How replacements in a nanobody change its predicted hold on a Vibrio hibernation factor

The target is a ribosome hibernation-promoting factor of the HPF/YfiA family from Vibrio: MKVSITGKNIDITSAIRTHIESKFKKLEKWQVDIISCQAVFSEEPNKQKKFEAVIKVPKGQLVASSMHEDLYAAVNDVEHKLERQLNKLRHKPAARRAEKFEVEETE
The binder is a nanobody of 119 residues, and this is its starting sequence: QVQLAETGGGLVQPGGARTLSCAASESISRFNTLGWYRQAPGKPRELVAEITSGGTTDYGDSLKGRFTISRDNAANTVNLQMNNLAPEDTALYYCNALLFSGSGPYDYWGQGTQVTVSS

Here is the predicted structure of the unmutated complex.
Amino acid sequence: MKVSITGKNIDITSAIRTHIESKFKKLEKWQVDIISCQAVFSEEPNKQKKFEAVIKVPKGQLVASSMHEDLYAAVNDVEHKLERQLNKLRHKPAARRAEKFEVEETE
Amino acid sequence: QVQLAETGGGLVQPGGARTLSCAASESISRFNTLGWYRQAPGKPRELVAEITSGGTTDYGDSLKGRFTISRDNAANTVNLQMNNLAPEDTALYYCNALLFSGSGPYDYWGQGTQVTVSS
Repeated sequence: MKVSITGKNIDITSAIRTHIESKFKKLEKWQVDIISCQAVFSEEPNKQKKFEAVIKVPKGQLVASSMHEDLYAAVNDVEHKLERQLNKLRHKPAARRAEKFEVEETE
Repeated sequence: QVQLAETGGGLVQPGGARTLSCAASESISRFNTLGWYRQAPGKPRELVAEITSGGTTDYGDSLKGRFTISRDNAANTVNLQMNNLAPEDTALYYCNALLFSGSGPYDYWGQGTQVTVSS
């Protein structure tokens, strides 16, 4: 999956770009249409790295961020956070419809 | 808040060309990503082109050879050159600007400009 990546005071190497794209490819398995994905790395105080990502979907966007001394750990954490949001998005409409029908069937 | 205004839409013949322009109420150099998206009736919105603050560009599938995104810092616009237009390119085209800041990402959209390619 293509990710538009910018760095603030951090050089985005091909190795990091490949890692981000490989990890974010896992997001495709949730069968949610992903329109685009944008991310930024930034250097923060105390040698911390912040990784933030936005995923645009048909009805909005999903956002996650993580801060870690290790760039790869920050990416992995953001990917996990986005997976949880995709999972909630995938299941939420069906559950609400089922509850609505049950209320109207009482005798 | 940031306002984005698209211009350059309209009716165009198949095979024609058109340049869309997006003016921003703040300096376009502040945004991490600037882009163009489109939505045809009954279809999901899709990425057309985007450009990062570092100048890296990306295009939607099958659009790269026909469409070119660029920044004009002097005019404070982000532009989309569209060539060899076909009826399938008929859509409402949106300008987008994304800013990552300490208080969170801010995602700004224009109202859109209609491009109609008549057969």

Both chains are numbered sequentially from their first residue. Every structure and every change in affinity described here was computed by a model; none was measured in a laboratory.

The nanobody lay across strands of the target, over a surface that mixed polar residues (Ser4, Thr6, Gln38), lysines (Lys2, Lys8, Lys56) and a greasy patch (Val40, Ala53, Val54, Val63). From CDR1, binder Asn32 hydrogen-bonded to Thr6 and Thr33 packed against Gln38. From CDR2, Glu50 hydrogen-bonded to Ser4 and Gln38, Thr52 packed on Thr6, and Asp58 formed a salt bridge with Lys2. CDR3 supplied Leu98, Phe100 and Pro105 for the greasy patch, and Asp107 for a salt bridge with Lys56. Framework residues Tyr37 and Trp109 also packed on Lys56. Each candidate below was built on the current lead, which was replaced only when a candidate had higher predicted affinity.

The first candidate carried p.Tyr59Thr, at the end of CDR2. Tyr59 made no steady contact with the target. Predicted affinity was higher, and this candidate became the current lead. Thr59 touched nothing on the target either. The one change was that binder Lys64 now sat near target Lys2, and two like charges should not help, so the contacts do not explain the gain.

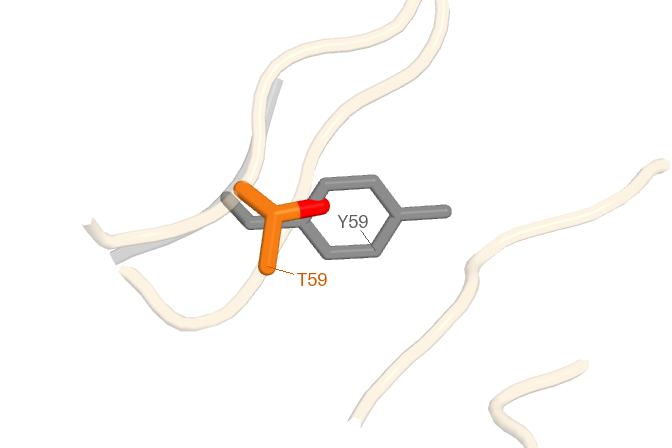
Close-up of p.Tyr59Thr, with the old side chain in gray and the new one in orange; no target residue, which would be blue, is close enough to be drawn. Only one of the repeated predictions is pictured each time, with dashes for its possible hydrogen bonds; a bond that most other predictions lack is treated as absent in the text.

Next came p.Asp58Asn, also in CDR2, where Asp58 held Lys2 through a salt bridge. Predicted affinity rose again, and Asn58 was carried forward in the current lead. The neutral Asn58 packed on Lys2 without the charge pairing. Losing that attraction would not be expected to help, so the reason remains unclear.

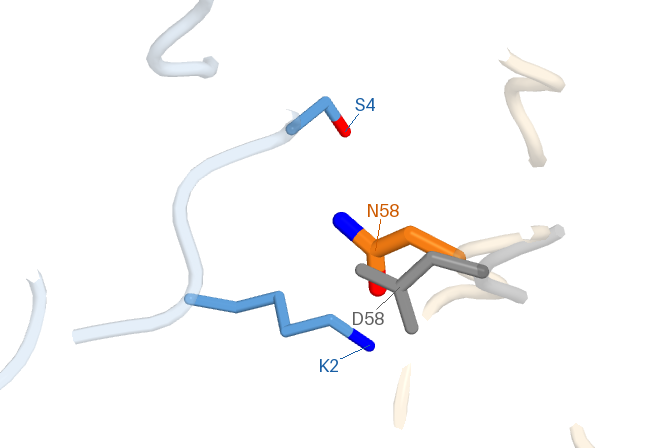
Close-up of p.Asp58Asn near Lys2 and Ser4 of the target.

The same position was then given a longer side chain, p.Asn58Gln, in place of the Asn58 that packed on Lys2. Predicted affinity was about the same, and the current lead stayed. Gln58 kept its packing on Lys2 and added a hydrogen bond to Ser4, while Glu50 traded packing on Ser4 for packing on Gln38. Gains and losses at neighboring residues may have roughly cancelled.

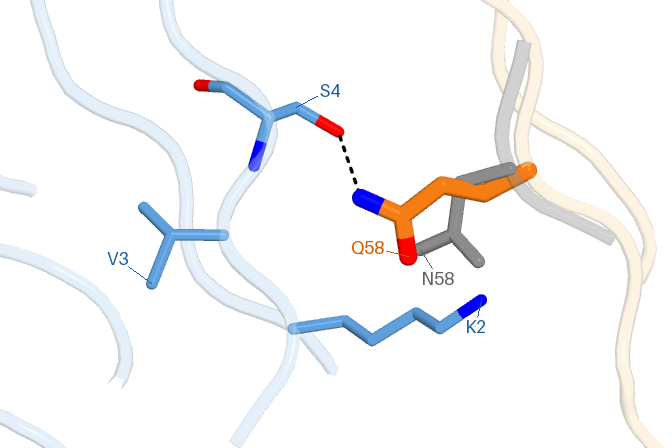
Close-up of p.Asn58Gln near Lys2, Val3 and Ser4 of the target.

Another candidate tested p.Ser53Gly in CDR2. Ser53 made only marginal contact with Thr6. The result was lower predicted affinity, and the replacement was dropped. Gly53 had no steady contact with the target. Glycine has no side chain to offer, which probably cost the small touch on Thr6.

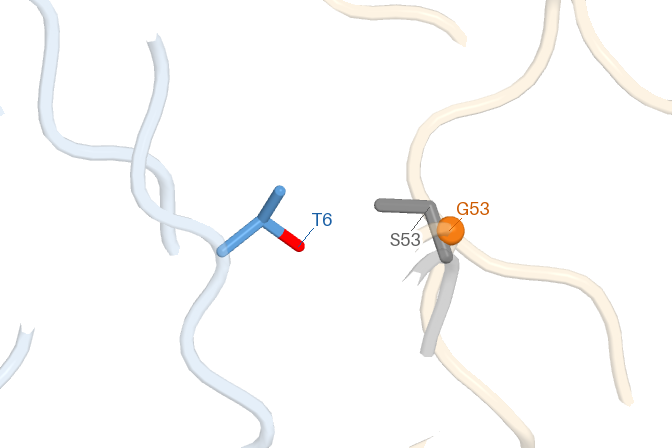
Close-up of p.Ser53Gly near Thr6 of the target.

Three replacements arrived together in the following candidate: p.Asn32Gly, p.Asn58Gln and p.Phe100Leu. Asn32 hydrogen-bonded to Thr6, Asn58 packed on Lys2, and Phe100 in CDR3 covered Gln38, Ala39, Val40, Glu52, Ala53 and Val54. Predicted affinity was much lower, so the current lead was unchanged. The nanobody shifted on the target. Gly32 still reached Thr6 through its backbone, and Gln58 bonded to Ser4, but Leu100 packed only on Val40. The loss of the broad aromatic ring is a likely contributor, though the three were not separated.

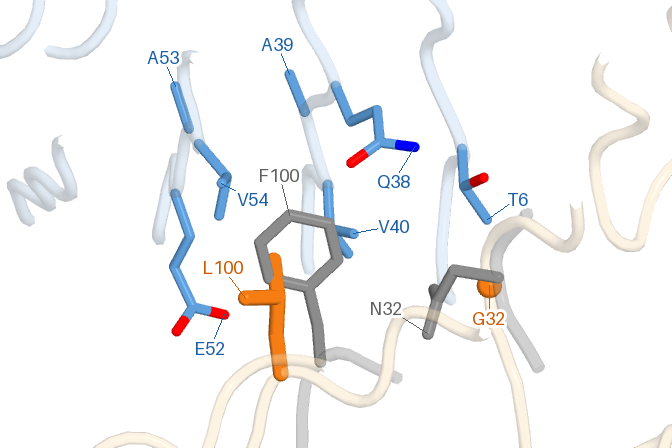
Close-up of p.Phe100Leu and p.Asn32Gly near Thr6, Gln38, Val40 and Val54 of the target.

A further trio combined p.Thr57Leu, p.Asn58Ser and p.Pro105Val. Thr57, in CDR2, had no steady contact; Asn58 packed on Lys2; Pro105, in CDR3, packed on Val54 and Val63. This candidate fell far behind the current lead in predicted affinity. Leu57 found no partner and Ser58 only grazed Lys2, while Val105 kept both valines. The shorter Ser58 may have reached Lys2 less well, but that small loss hardly accounts for so large a drop.

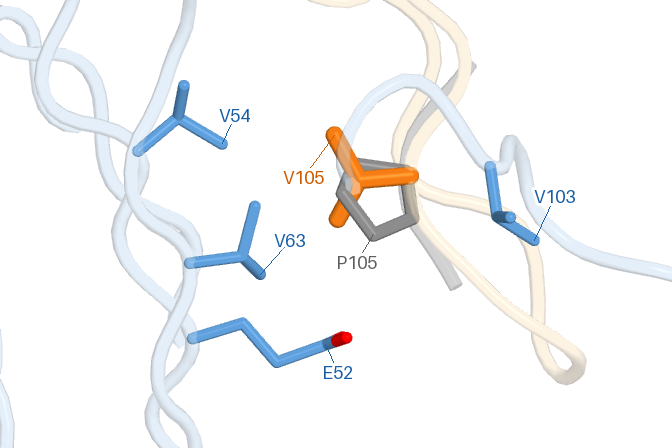
Close-up of p.Pro105Val near Glu52, Val54 and Val63 of the target.

In CDR3, p.Ser103Ile replaced a residue with no steady contact on the target. Predicted affinity hardly moved, and Ser103 was kept. Ile103 made no steady contact either, which fits a position that faces away from the interface or into open space.

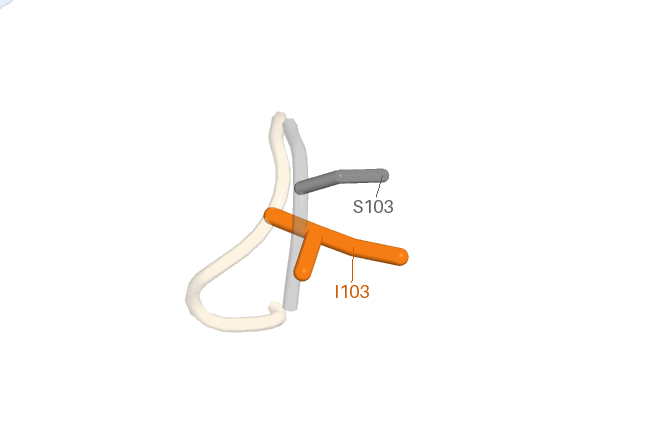
Close-up of p.Ser103Ile, with no target residue close enough to be drawn.

The next candidate held p.Asp107Trp, near the end of CDR3, where Asp107 formed a salt bridge with Lys56. Predicted affinity dropped sharply, and Asp107 remained. The model could not place this candidate reliably, so no new contacts can be read. Trp is bulky and uncharged, and so cannot replace the charge pairing with Lys56.

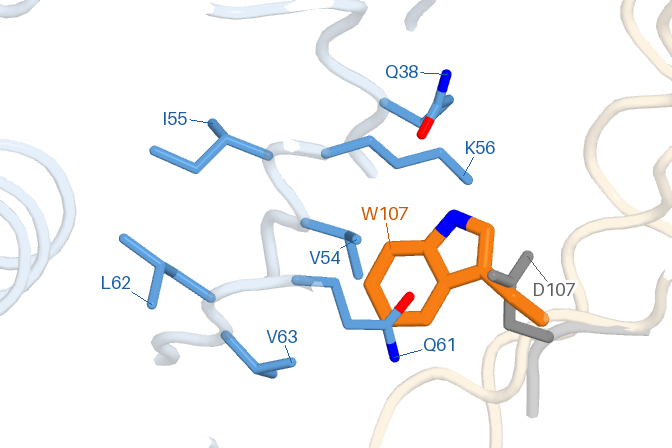
Close-up of p.Asp107Trp near Val54, Lys56, Gln61 and Val63 of the target, with the candidate laid onto the lead's pose.

Then p.Thr52Ile, p.Ser103Asn and p.Pro105Trp were combined. Thr52 packed on Ser4 and Thr6, Ser103 touched nothing steadily, and Pro105 packed on Val54 and Val63. Predicted affinity was far lower, and none of the three was retained. Ile52 made only weak contact with Ser4, Ile5 and Thr6; Asn103 made none; Trp105 kept Val63 but lost Val54. Glu50 lost its packing on Ser4, and Phe100 lost Gln38 and Glu52. The large Trp105 may have crowded the loop, although the shared result cannot be assigned to it.

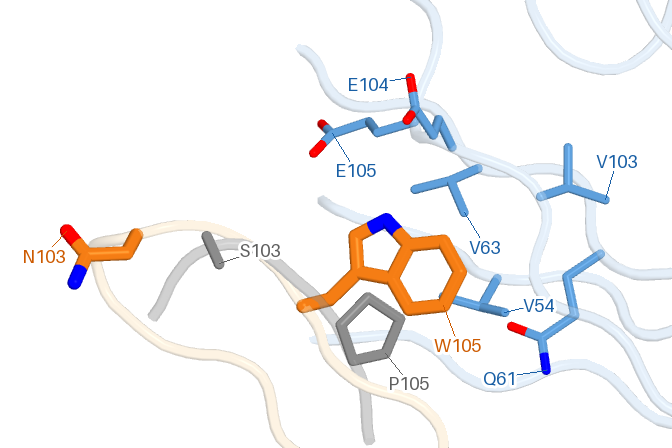
Close-up of p.Pro105Trp and p.Ser103Asn near Val54, Gln61 and Val63 of the target.

Another triple candidate joined p.Asn58Leu, p.Leu98Thr and p.Phe100Tyr. Asn58 packed on Lys2, Leu98 on Gln38 and Val54, and Phe100 across the strands from Gln38 to Val54. The current lead survived, because predicted affinity was much lower. No dependable placement emerged, so the new contacts are unknown. Thr98 is smaller and more polar than leucine, a plausible handicap beside Val54, but any of the three could have been responsible.

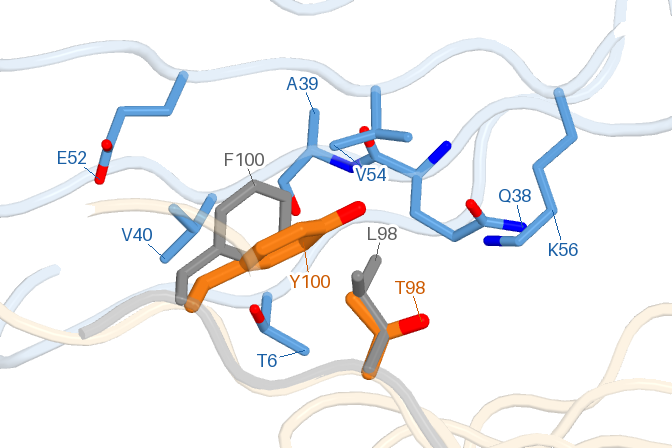
Close-up of p.Phe100Tyr and p.Leu98Thr near Gln38, Val40 and Val54 of the target, with the candidate laid onto the lead's pose.

Two CDR1 residues and one in CDR2 changed next: p.Asn32Asp, p.Thr33Phe and p.Asn58Gln. Asn32 hydrogen-bonded to Thr6, Thr33 packed only on Gln38, and Asn58 packed on Lys2. Predicted affinity was higher, and all three entered the current lead. Asp32 formed a salt bridge with Lys8 and packed on Val40. Phe33 spread over Ser4, Thr6, Gln38, Ala39 and Val40. Gln58 bonded to Ser4, and Ser53 now bonded to Thr6, though Phe100 gave up Gln38 and Ala39. The added charge pairing and the larger packing surface probably helped, but their shares are unknown.

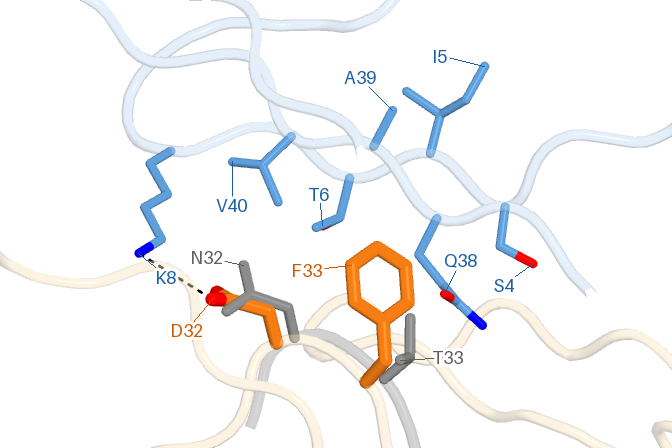
Close-up of p.Thr33Phe and p.Asn32Asp near Thr6, Lys8, Gln38 and Val40 of the target.

The new Phe33 was then tested by p.Phe33Pro, which removed a ring packed on Ser4, Thr6, Gln38, Ala39 and Val40. Predicted affinity was much lower, and Phe33 stayed. Pro33 touched only Gln38. Nearby, Asp32 lost both Lys8 and Val40, and Glu50 lost its packing on Gln38. Proline is smaller and has no aromatic ring, so it probably could not cover the same area.

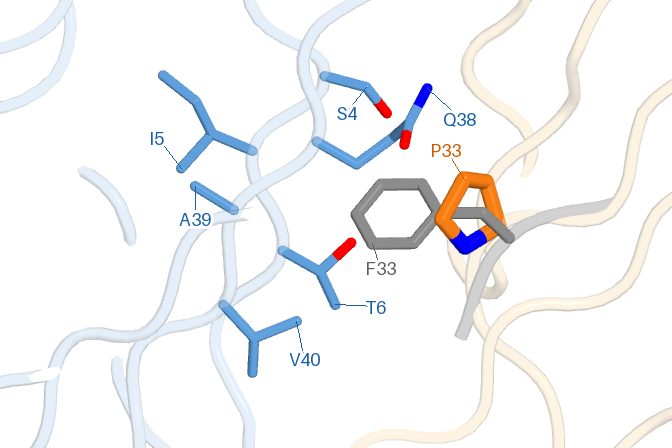
Close-up of p.Phe33Pro near Ser4, Thr6, Gln38 and Val40 of the target.

One candidate paired p.Phe33Tyr with p.Ser53Arg and p.Leu98Gly. Phe33 had the broad packing just described, Ser53 hydrogen-bonded to Thr6, and Leu98 packed on Gln38 and Val54. A large fall in predicted affinity followed, and the current lead held. Tyr33 packed only on Gln38, Gly98 touched nothing steadily, and Arg53 sat close to Lys8. Phe100 did regain Gln38 and Ala39. Repulsion between Arg53 and Lys8 is one likely cost among three untested separately.

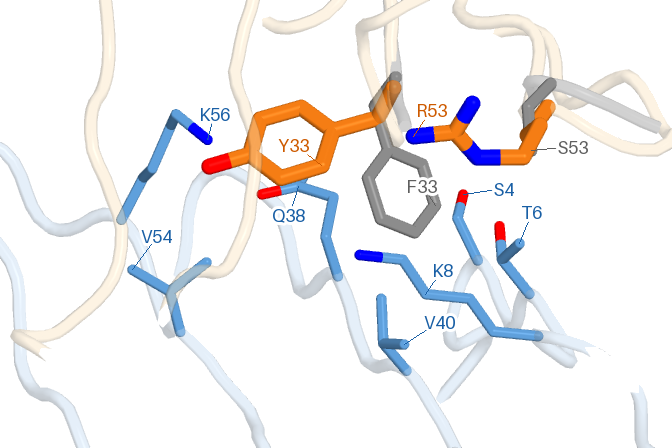
Close-up of p.Phe33Tyr and p.Ser53Arg near Thr6, Lys8, Gln38 and Val54 of the target.

With p.Phe33Ala, the same broad-packing ring was cut back to a methyl group. Predicted affinity was again much lower, so Phe33 was kept. Ala33 only brushed Gln38, and Ser53 lost its bond to Thr6. Asp32 gained a backbone hydrogen bond to Thr6, and Phe100 regained Ala39, apparently too little to compensate for the missing bulk.

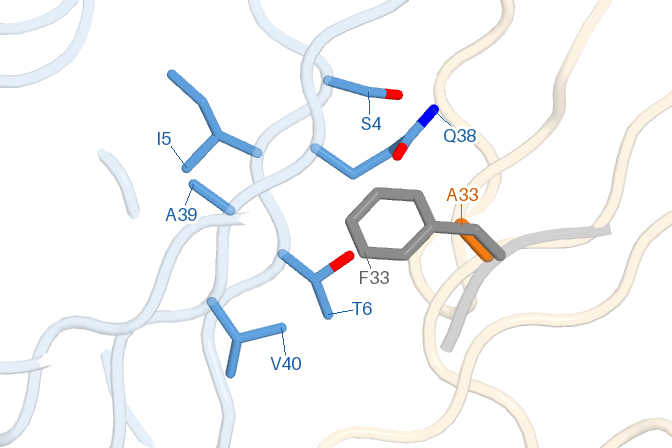
Close-up of p.Phe33Ala near Ser4, Thr6, Gln38 and Val40 of the target.

Back in CDR2, p.Gly54Ser replaced a glycine that lightly touched Thr6. Predicted affinity was essentially unchanged, and Gly54 remained. Ser54 made the same light contact, so the small added side chain seems to have changed little.

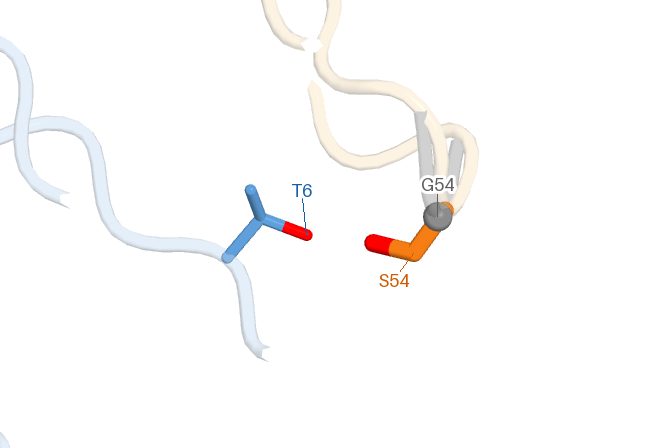
Close-up of p.Gly54Ser near Thr6 of the target.

The candidate after that combined p.Asp32Gly, p.Gly54Ala and p.Asn96Lys. Asp32 held Lys8 by a salt bridge and packed on Val40, Gly54 grazed Thr6, and Asn96, in CDR3, grazed Lys56. Predicted affinity came out far lower, and the current lead was untouched. The model offered no trustworthy arrangement. Gly32 has no charge with which to hold Lys8, a probable loss, but the replacements were never tried apart.

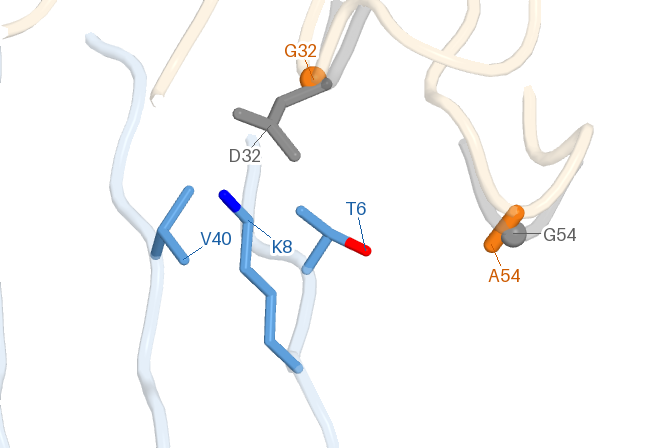
Close-up of p.Asp32Gly and p.Gly54Ala near Thr6, Lys8 and Val40 of the target, with the candidate laid onto the lead's pose.

Another set was p.Asp32Asn, p.Glu50Lys and p.Phe100Trp. Asp32 paired with Lys8 and packed on Val40; Glu50 hydrogen-bonded to Ser4 and Gln38 and packed on Gln38; Phe100 packed on Val40, Glu52, Ala53 and Val54 and bonded to Lys8 through its backbone. Much lower predicted affinity ruled the set out. Its placement was too uncertain to interpret. Lys50 reverses a charge on a surface already rich in lysine, which may have hurt, but blame cannot be divided.

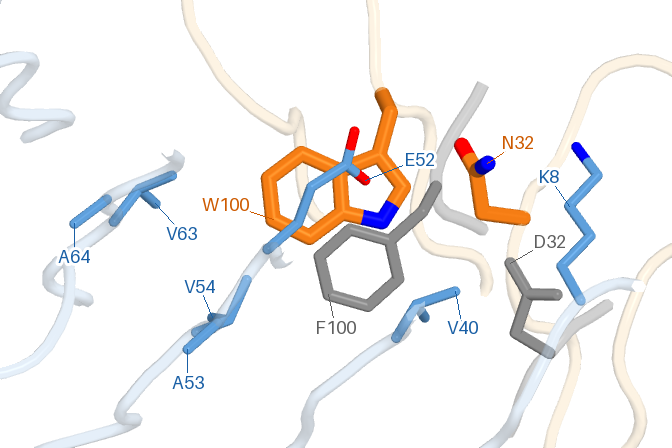
Close-up of p.Phe100Trp and p.Asp32Asn near Lys8, Val40, Glu52 and Val54 of the target.

Position 33 was revisited with p.Phe33Leu, exchanging the ring over Ser4, Thr6, Gln38, Ala39 and Val40 for a branched greasy chain. Predicted affinity was lower, though the drop was smaller than with Pro33 or Ala33. Phe33 stayed. Leu33 kept Ser4 and Gln38 but lost the other three, which suggests that greasiness alone does not replace the ring's reach.

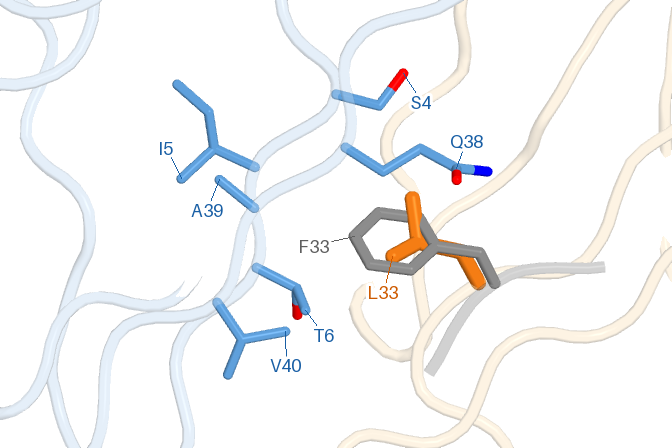
Close-up of p.Phe33Leu near Ser4, Thr6, Gln38 and Val40 of the target.

Finally, p.Phe33Tyr was tried alone, keeping an aromatic ring where Phe33 packed on those same five residues but adding a hydroxyl. Predicted affinity was much lower, and the current lead was retained. No reliable pose was found, so the contacts cannot show why; the extra polar group may simply not be accommodated there.

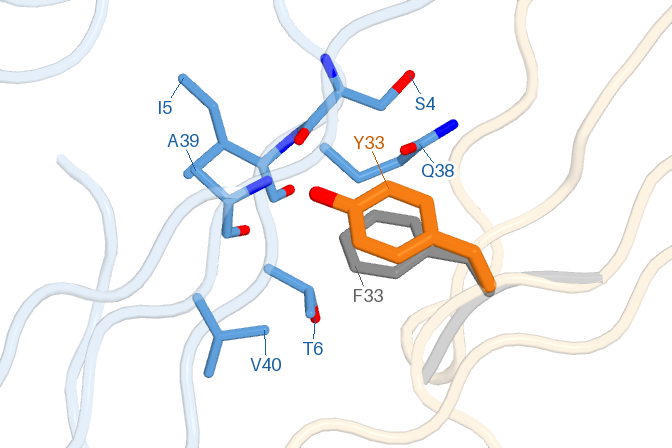
Close-up of p.Phe33Tyr near Ser4, Thr6, Gln38 and Val40 of the target, with the candidate laid onto the lead's pose.

The best design overall was therefore the lead that introduced Asp32, Phe33 and Gln58, on top of the earlier Thr59. Its predicted affinity was much higher than that of the starting nanobody, and its modelled interface was confident. Its sequence is: QVQLAETGGGLVQPGGARTLSCAASESISRFDFLGWYRQAPGKPRELVAEITSGGTTQTGDSLKGRFTISRDNAANTVNLQMNNLAPEDTALYYCNALLFSGSGPYDYWGQGTQVTVSS

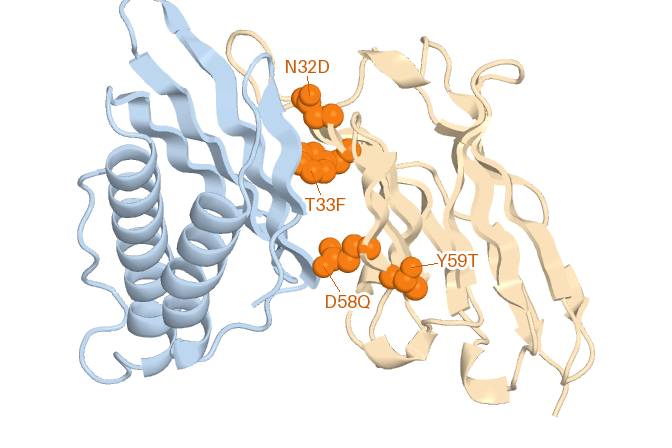
The whole final complex, with the target in pale blue, the binder in pale orange, and the side chains that differ from the start as orange spheres.

The predictions favor a binder that sets a phenylalanine at position 33 over target Ser4, Thr6, Gln38, Ala39 and Val40. This is the best-supported lesson: Leu, Ala, Pro and Tyr each lowered predicted affinity when tried there alone. Next to it, an acidic Asp32 suits Lys8, although it was only ever changed alongside other residues. At position 107, Asp suits Lys56, and a lone Trp was strongly disfavored.

In CDR2, Ser53 is worth keeping near Thr6, since Gly alone lowered predicted affinity; Arg there came close to Lys8, but only in a combination. Position 58 favors a neutral polar side chain near Lys2. Asn was predicted to be better than Asp, and Gln was about equal to Asn, while Ser and Leu appeared only in failing combinations. Thr is preferred to Tyr at 59, for reasons the contacts do not reveal. Glu50, which bonds to Ser4 and Gln38, is best left alone, though Lys was tested there only with other replacements.

For the greasy patch around Val40, Val54 and Val63, Leu98, Phe100 and Pro105 are the sensible choices. Every candidate that altered one of them had much lower predicted affinity, but always with other replacements present, so that advice is cautious. Positions 54 and 103 tolerated Ser and Ile respectively and offer little to gain. Above all, the predictions advise against shrinking the ring at 33, adding positive charge near the target's lysines, or giving up the acidic partners of Lys8 and Lys56.